User: The target is 2-iminobutanoate/2-iminopropanoate deaminase from the Terrabacteria group.

Target sequence: MKKLLKSSKAPKAIGPYSPAIEVEGFKKIIFLSGQIPLDPETGEMVGVDIKEQAKRVLLNIQALLEEINLSLENVVKNTVFLTNLQDFSDFNEVYKEFFKEIYPARTTIEVKGLPRGSLIEIESIAVEF

Starting antibody Fv: VH: QVQLQESGPGLVAPSQSLSITCTVSGFELIIYIINWVRQPPGKGLEWLGMIFGLGKTNYNSALKSRLSISKDNSKSQVFLKMNSLHTDDTARYYCARRPNEGRDYWGQGTTLTVSS VL: DIVLTQSPASLSASVGETVTITCRASGNLNNGVAWYQQKQGKSPQLLVYYTSRLVDGVPSRFSGSGSGTQYSLKINSLQPDDFGSYYCQHYDNQGWTFGGGTKLEIK

The two are predicted to dock like this:
Amino acid sequence: MKKLLKSSKAPKAIGPYSPAIEVEGFKKIIFLSGQIPLDPETGEMVGVDIKEQAKRVLLNIQALLEEINLSLENVVKNTVFLTNLQDFSDFNEVYKEFFKEIYPARTTIEVKGLPRGSLIEIESIAVEF
Amino acid sequence: QVQLQESGPGLVAPSQSLSITCTVSGFELIIYIINWVRQPPGKGLEWLGMIFGLGKTNYNSALKSRLSISKDNSKSQVFLKMNSLHTDDTARYYCARRPNEGRDYWGQGTTLTVSS
Amino acid sequence: DIVLTQSPASLSASVGETVTITCRASGNLNNGVAWYQQKQGKSPQLLVYYTSRLVDGVPSRFSGSGSGTQYSLKINSLQPDDFGSYYCQHYDNQGWTFGGGTKLEIK
């Protein structure tokens, strides 16, 4: 069971994330490698901006989960790496298309660079109940 | 706003094939799982199968040999095909989107009558 | 394959009464149970998912409970709008199964 965990003694969420996610009574835990916006057939980078790249990354995560009959709704944690935090708002716009309440817990940080010159990488943890 | 709408032939002869289209709007079909359900007149609900965002399918085992679900994400359409129709395939056919949490979304359904 | 046996098949009750509908499974459902309401001529509407979680906007007089192979939907203080059919459902990542339904008639 996936459960939102919050406290009146800790800050409320100000975006599409949960302050914490409690997981109980699960069958499997899935650790996904960080995904960058590569086309699954050609192996080439897809997208020229953060919105296109974020969409491709999220579809890659979705594809891995669907192999075992899971969906993005099974994701409990995302770690998001951006090369430019000025892209955060545009990234969030795409992110909210793919994730709904109860949102995964989320960390977003700016990094100096990512593989293949990508603008974004996302590492996910998912759970099957 | 999220909407699903089924469309189909209405009346089909026995032994023919059915094709029903679910057209969706208000969400990107590539992200979500779509389920098919039918309901014979005056009877209960029967799950037929599901299609994942990227095209993987699971079917009701009793009907699997006659069923095919496919989709065209670019057209926001999901297709249900059923072969070798019998009169007891007469039912209202629904498509539905159900998230793990919160409310689900159903089309209004389309009636199929299988009759000579 | 999981089989759901829903009881009663039909039920009459007065406004203000409390009713309970049951759903018995042939195997452990691991709390993957939902309850639907269907009014005449309408699509099914989800009331409860994951055994006991109410969909937003569903009145708190509806409640779901159960574990293992036995699950129930309780409706406190029946209202005229509660008339219709009710279905239990098992769901997991492989698909769905529905119970046979309960027709609830308000006296």

Reply: All structures and binding effects here are computed rather than measured, and may be mistaken.

User: Numbering each chain sequentially, what about valine in place of heavy-chain Glu28 and Tyr32, and arginine in place of heavy-chain Lys56?

Reply: This design is expected to be a much weaker binder. Lys56, in CDR-H2, hydrogen-bonds to target Asn69 and the backbone of Glu66 and Glu67. The variant cannot be placed reliably, so its contacts are unknown. The starting design remains the reference.

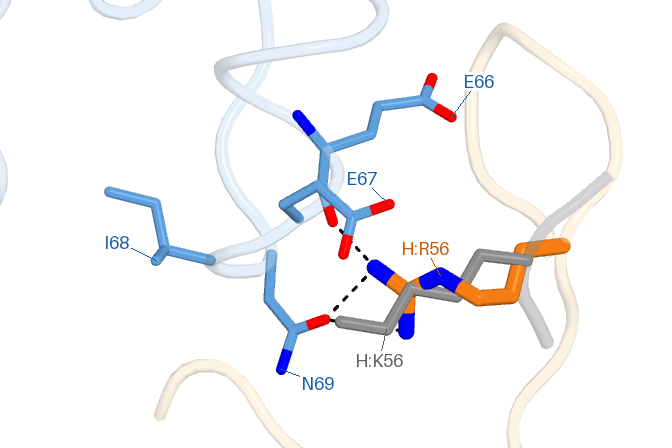
Heavy-chain arginine 56 near target Glu66 and Asn69, with the old side chain gray, the new orange and target residues blue. Only one of the repeated predictions is pictured each time, with dashes for its possible hydrogen bonds; only those that persist from model to model count as bonds in the text.

User: What about heavy-chain leucine in place of Ile31, tyrosine in place of Leu54 and histidine in place of Asn58?

Reply: They are predicted to weaken binding greatly. Leucine keeps the contact with target Phe98, tyrosine additionally reaches Leu59, and histidine bonds to Asn69. Heavy-chain Asn100 loses its backbone bond to target Glu73, but the contacts hardly explain such a drop.

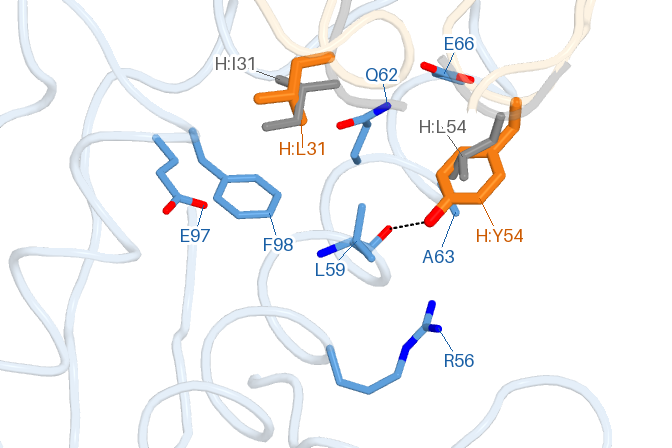
Heavy-chain tyrosine 54 and leucine 31 near target Leu59, Glu66 and Phe98.

User: And heavy-chain histidine in place of Lys56, glutamine in place of Asn58 and leucine in place of Asn100?

Reply: The set is predicted to be very harmful. Histidine and glutamine both bond to target Asn69, but backbone bonds involving target Glu66, Glu67 and Glu73 disappear. Lysine's reach and charge may suit that acidic helix end better.

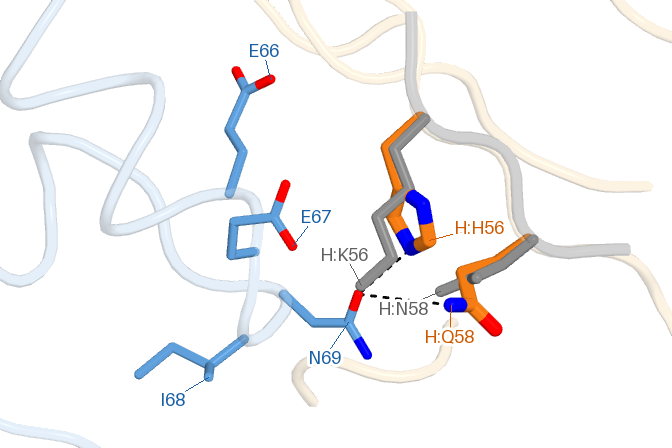
Heavy-chain histidine 56 and glutamine 58 near target Glu66, Glu67 and Asn69.

User: How about heavy-chain phenylalanine in place of Ile31, glutamate in place of Tyr32 and tyrosine in place of Asn58?

Reply: A much weaker binder is expected. Ile31, in CDR-H1, rests against target Phe98, while the other two are peripheral. No dependable pose emerges to show what changes.

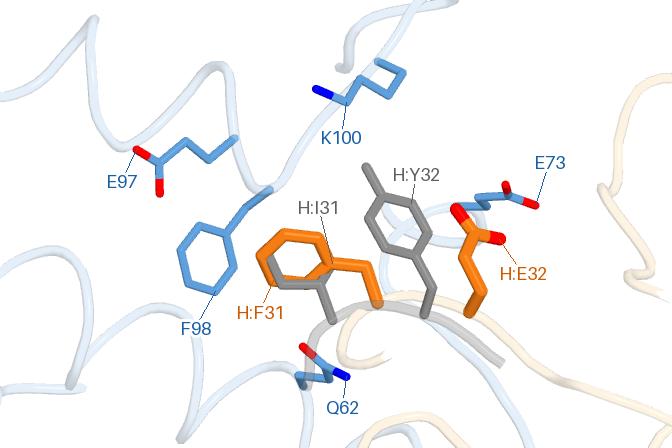
Heavy-chain phenylalanine 31 and glutamate 32 near target Phe98 and Lys100.

User: What of threonine in place of heavy-chain Asn58, aspartate in place of light-chain Asn30 and arginine in place of light-chain Asn93?

Reply: These are predicted to weaken binding sharply. The arginine, in CDR-L3, keeps contact with target Asn69 and gains a salt bridge to Glu128, but approaches the similarly charged Lys28. Heavy-chain Asn100 also loses its bond to target Glu73.

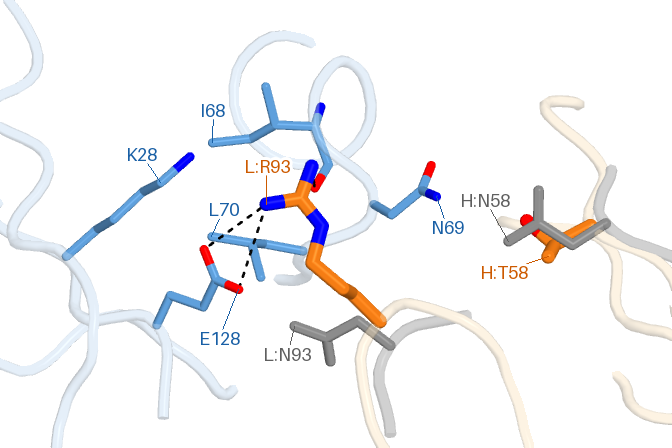
Light-chain arginine 93 and heavy-chain threonine 58 near target Lys28, Asn69 and Glu128.

User: And heavy-chain methionine in place of Ile30, tryptophan in place of Phe52 and aspartate in place of Asn100?

Reply: This combination is predicted to be very harmful. Methionine preserves isoleucine's contacts, and tryptophan extends to target Leu70 and Ser71. Aspartate, however, trades a backbone bond to target Glu73 for a likely charge repulsion.

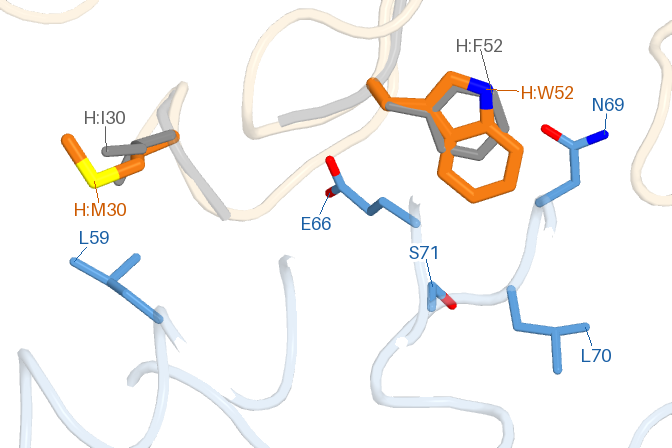
Heavy-chain tryptophan 52 and methionine 30 near target Leu59, Glu66 and Asn69.

User: What about tyrosine in place of heavy-chain Ile30, leucine in place of heavy-chain Asn100 and asparagine in place of light-chain Arg53?

Reply: This design is expected to be a stronger binder and becomes the reference. Where isoleucine lay against target Leu59, tyrosine's broad ring also covers Lys55 and Phe98. Leucine, in CDR-H3, keeps the backbone bond to target Glu73 and adds Phe129, while asparagine only grazes target Met1. Extra nonpolar contact may help, though leucine 100 also appeared in an unfavorable design, and no substitution is isolated.

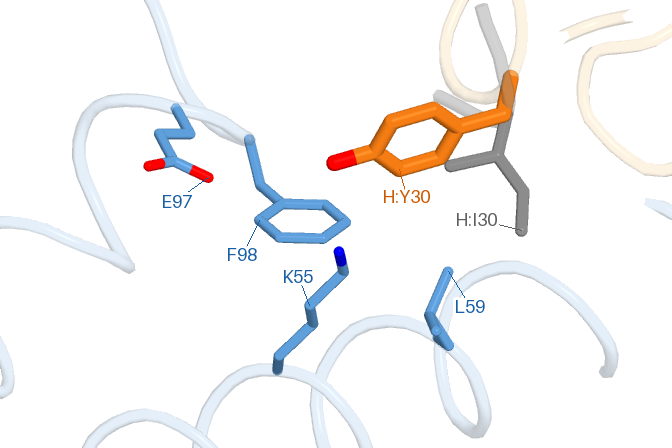
Heavy-chain tyrosine 30 near target Lys55, Leu59 and Phe98.

User: How about heavy-chain arginine in place of Phe52 and Pro99, and alanine in place of Gly53?

Reply: Binding is predicted to weaken greatly. Arginine 99 forms a salt bridge with target Glu73, and arginine 52 bonds to Asn69's backbone. But alanine now meets target Gln62 and heavy-chain Tyr30 leaves target Leu59, perhaps reflecting crowding.

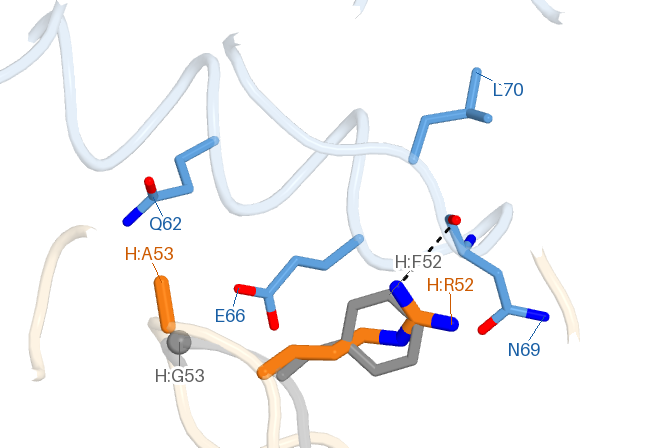
Heavy-chain arginine 52 and alanine 53 near target Gln62, Glu66 and Asn69.

User: And heavy-chain glutamate in place of Phe52, histidine in place of Asn58 and valine in place of Leu100?

Reply: A far weaker binder is expected, with no trustworthy pose. Phe52 lies against target Glu66, so an acid there could be repelled.

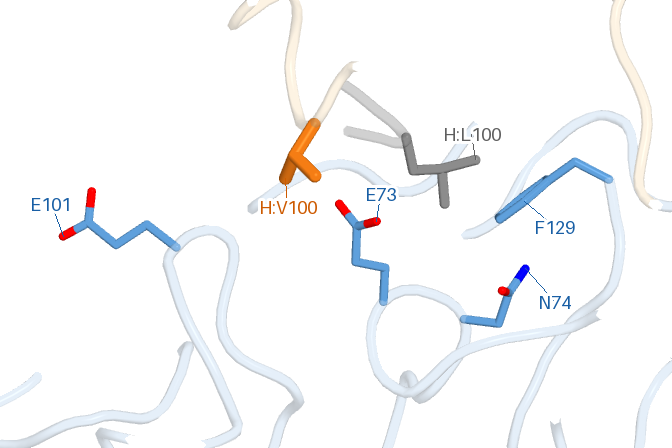
Heavy-chain valine 100, overlaid on the reference pose, near target Glu73 and Phe129.

User: What of asparagine in place of heavy-chain Phe52, lysine in place of heavy-chain Leu100 and glycine in place of light-chain Asn93?

Reply: They are predicted to be very harmful. The binding arrangement is uncertain, but two nonpolar side chains go, along with an amide that bonds to target Glu128 and Ile68's backbone.

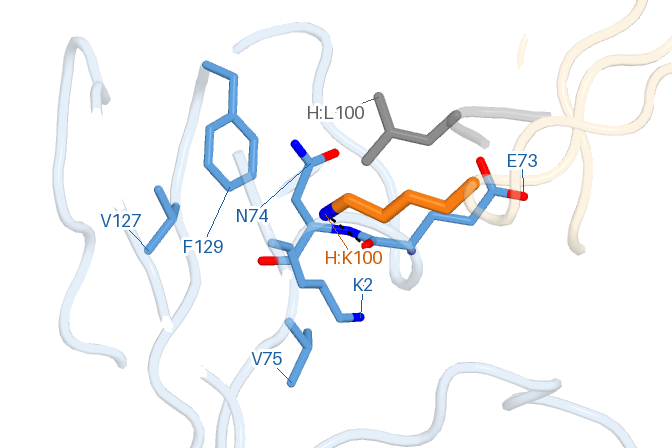
Heavy-chain lysine 100 near target Glu73 and Phe129.

User: What about valine in place of heavy-chain Leu54, arginine in place of heavy-chain Lys56 and glutamine in place of light-chain Asp92?

Reply: The design is expected to be a much weaker binder. The shorter valine misses target Gln62, and arginine loses lysine's bond to the backbone of target Glu67. Position 92 stays peripheral. Even conservative substitutions may disturb CDR-H2's fit along this helix.

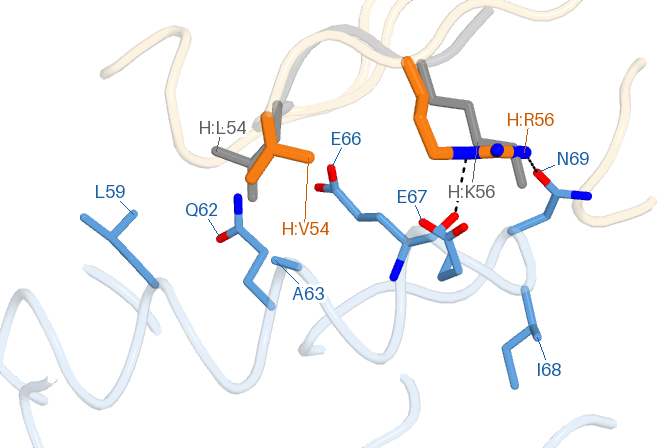
Heavy-chain valine 54 and arginine 56 near target Gln62, Glu66 and Glu67.

User: And heavy-chain histidine in place of Tyr30, glycine in place of Tyr32 and arginine in place of Gly55?

Reply: These are predicted to weaken binding. Histidine bonds to the backbone of target Glu97 but gives up packing against Lys55, Leu59 and Phe98. The other two make little contact, and new salt bridges elsewhere apparently fail to compensate.

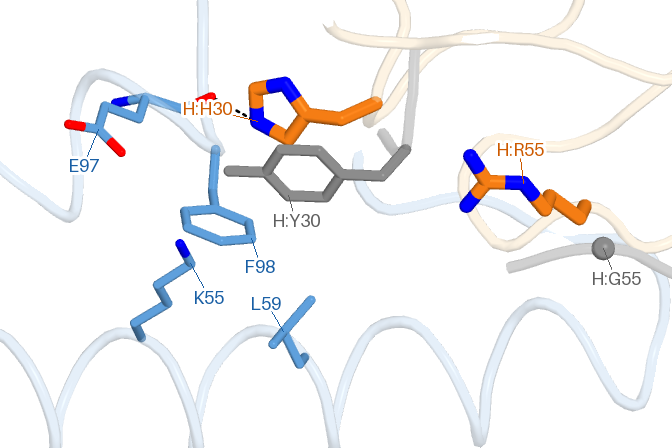
Heavy-chain histidine 30 and arginine 55, with target Lys55, Leu59 and Phe98.

User: How about heavy-chain tyrosine in place of Phe52, proline in place of Gly53 and glutamate in place of Lys56?

Reply: The set is predicted to be severely harmful, and its pose is unresolved. Proline lacks the backbone hydrogen with which glycine can bond to target Glu66, and glutamate could be repelled by target Glu66 and Glu67.

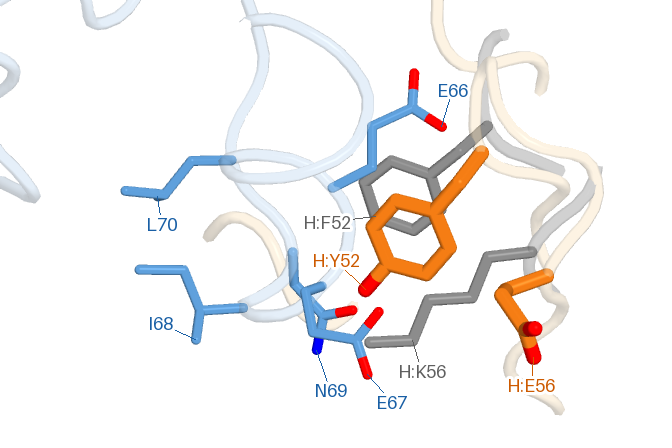
Heavy-chain glutamate 56 and tyrosine 52, overlaid on the reference pose, near target Glu66, Glu67 and Asn69.

User: What of heavy-chain arginine in place of Ile33, leucine in place of Phe52 and tyrosine in place of Glu101?

Reply: They are predicted to strengthen binding, making this the new reference. Isoleucine only brushed target Ser71, whereas the longer arginine bonds to the backbone of Asn69 and Leu70. Leucine retains contact with target Glu66 and Asn69. Tyrosine extends glutamate's contact with target Met1 to Lys2 and Ile102, and bonds to Lys2's backbone. Together these seem to outweigh a lost bond between light-chain Asn93 and target Glu128.

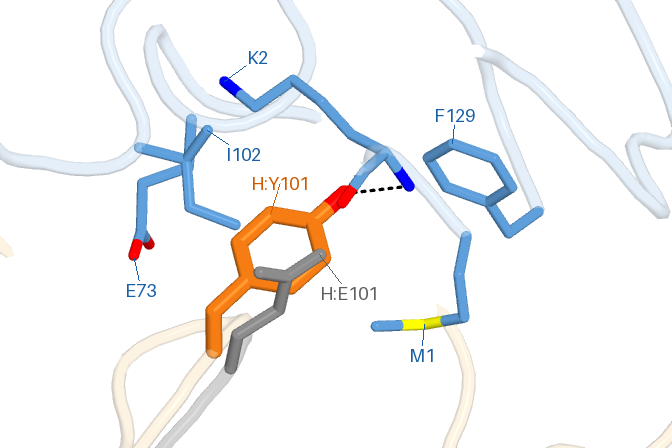
Heavy-chain tyrosine 101 near target Met1, Lys2 and Ile102.

User: And heavy-chain histidine in place of Leu52 and Leu100, and tyrosine in place of Pro99?

Reply: A much weaker binder is expected. Tyrosine gains contact with target Lys100, but position 100 no longer packs against target Glu73. Heavy-chain Arg33 and Tyr101 each lose a bond to the target backbone, suggesting a shifted fit.

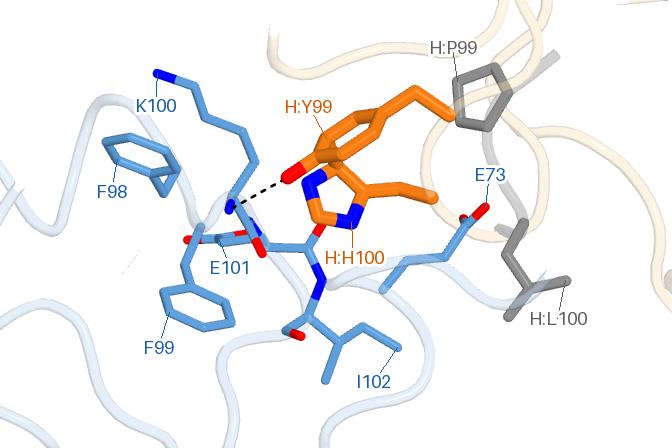
Heavy-chain histidine 100 and tyrosine 99 near target Glu73 and Lys100, with the reference overlaid on the new pose.

User: What about lysine in place of heavy-chain Tyr30, valine in place of heavy-chain Leu52 and threonine in place of light-chain Tyr49?

Reply: These are predicted to weaken binding greatly. Lysine loses the ring's packing and puts positive charge beside target Lys55. Valine falls short of target Asn69, threonine loses a faint touch on Met1, and several hydrogen bonds elsewhere disappear.

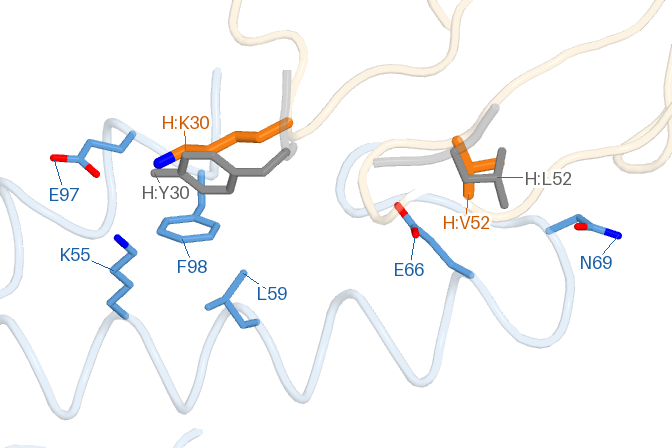
Heavy-chain lysine 30 and valine 52 near target Lys55, Leu59 and Asn69.

User: And heavy-chain tryptophan in place of Tyr32, valine in place of Gly53 and glutamate in place of Tyr101?

Reply: The combination is predicted to be very harmful. Tryptophan gains target Glu73, but glutamate gives up packing against Lys2 and Ile102. Valine meets target Gln62 and, as in the design with alanine there, heavy-chain Tyr30 leaves target Leu59, again hinting at crowding.

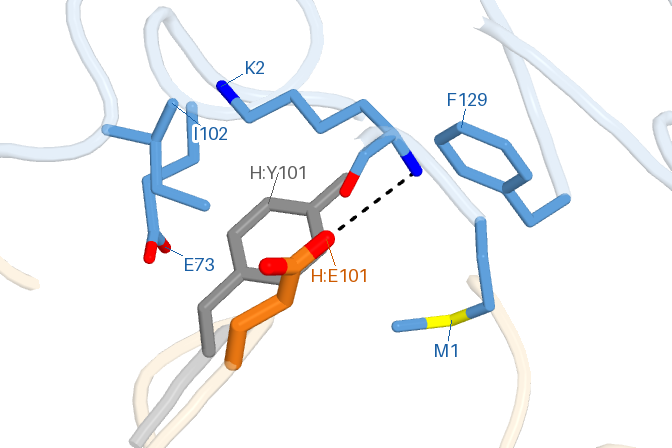
Heavy-chain glutamate 101 near target Met1, Lys2 and Ile102.

User: Which design is best overall, and what does this target want?

Reply: The strongest predicted binder, with a confidently modelled interface, carries heavy-chain Tyr30, Arg33, Leu52, Leu100 and Tyr101, and light-chain Asn53.

Final sequence: VH: QVQLQESGPGLVAPSQSLSITCTVSGFELYIYRINWVRQPPGKGLEWLGMILGLGKTNYNSALKSRLSISKDNSKSQVFLKMNSLHTDDTARYYCARRPLYGRDYWGQGTTLTVSS VL: DIVLTQSPASLSASVGETVTITCRASGNLNNGVAWYQQKQGKSPQLLVYYTSNLVDGVPSRFSGSGSGTQYSLKINSLQPDDFGSYYCQHYDNQGWTFGGGTKLEIK

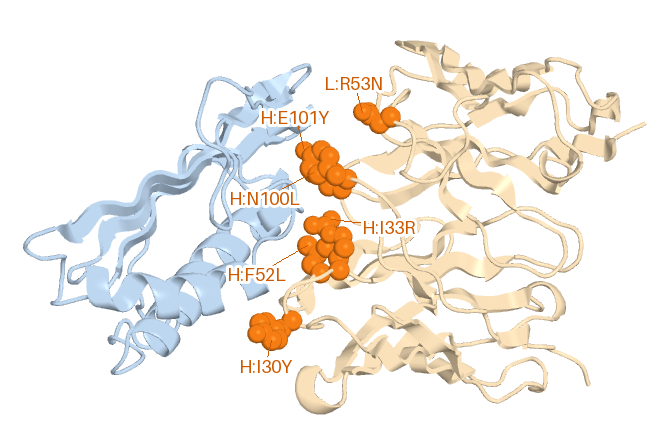
The final complex, with the target pale blue, the binder pale orange and substituted side chains as orange spheres.

Substitutions came in groups, so individual preferences are inferred. On the heavy chain, the predictions favor tyrosine at 30 and isoleucine at 31 against the target's Leu59 and Phe98 patch, and tyrosine at 101 against its N-terminus. They favor nonpolar leucines at 52 and 54 and a compact glycine at 53 around target Glu66, with Arg33 and Lys56 donating hydrogen bonds near that helix's end. Heavy-chain Leu100 suits target Glu73 when their backbone bond survives. On the light chain, Tyr50 and Asn53 cover target Met1, and Asn93 sits against target Asn69.

The predictions disfavor heavy-chain acids at 52, 56 or 100, positive charge at 30 and anything larger than glycine at 53. They also discourage trading established packing or backbone bonds for new salt bridges.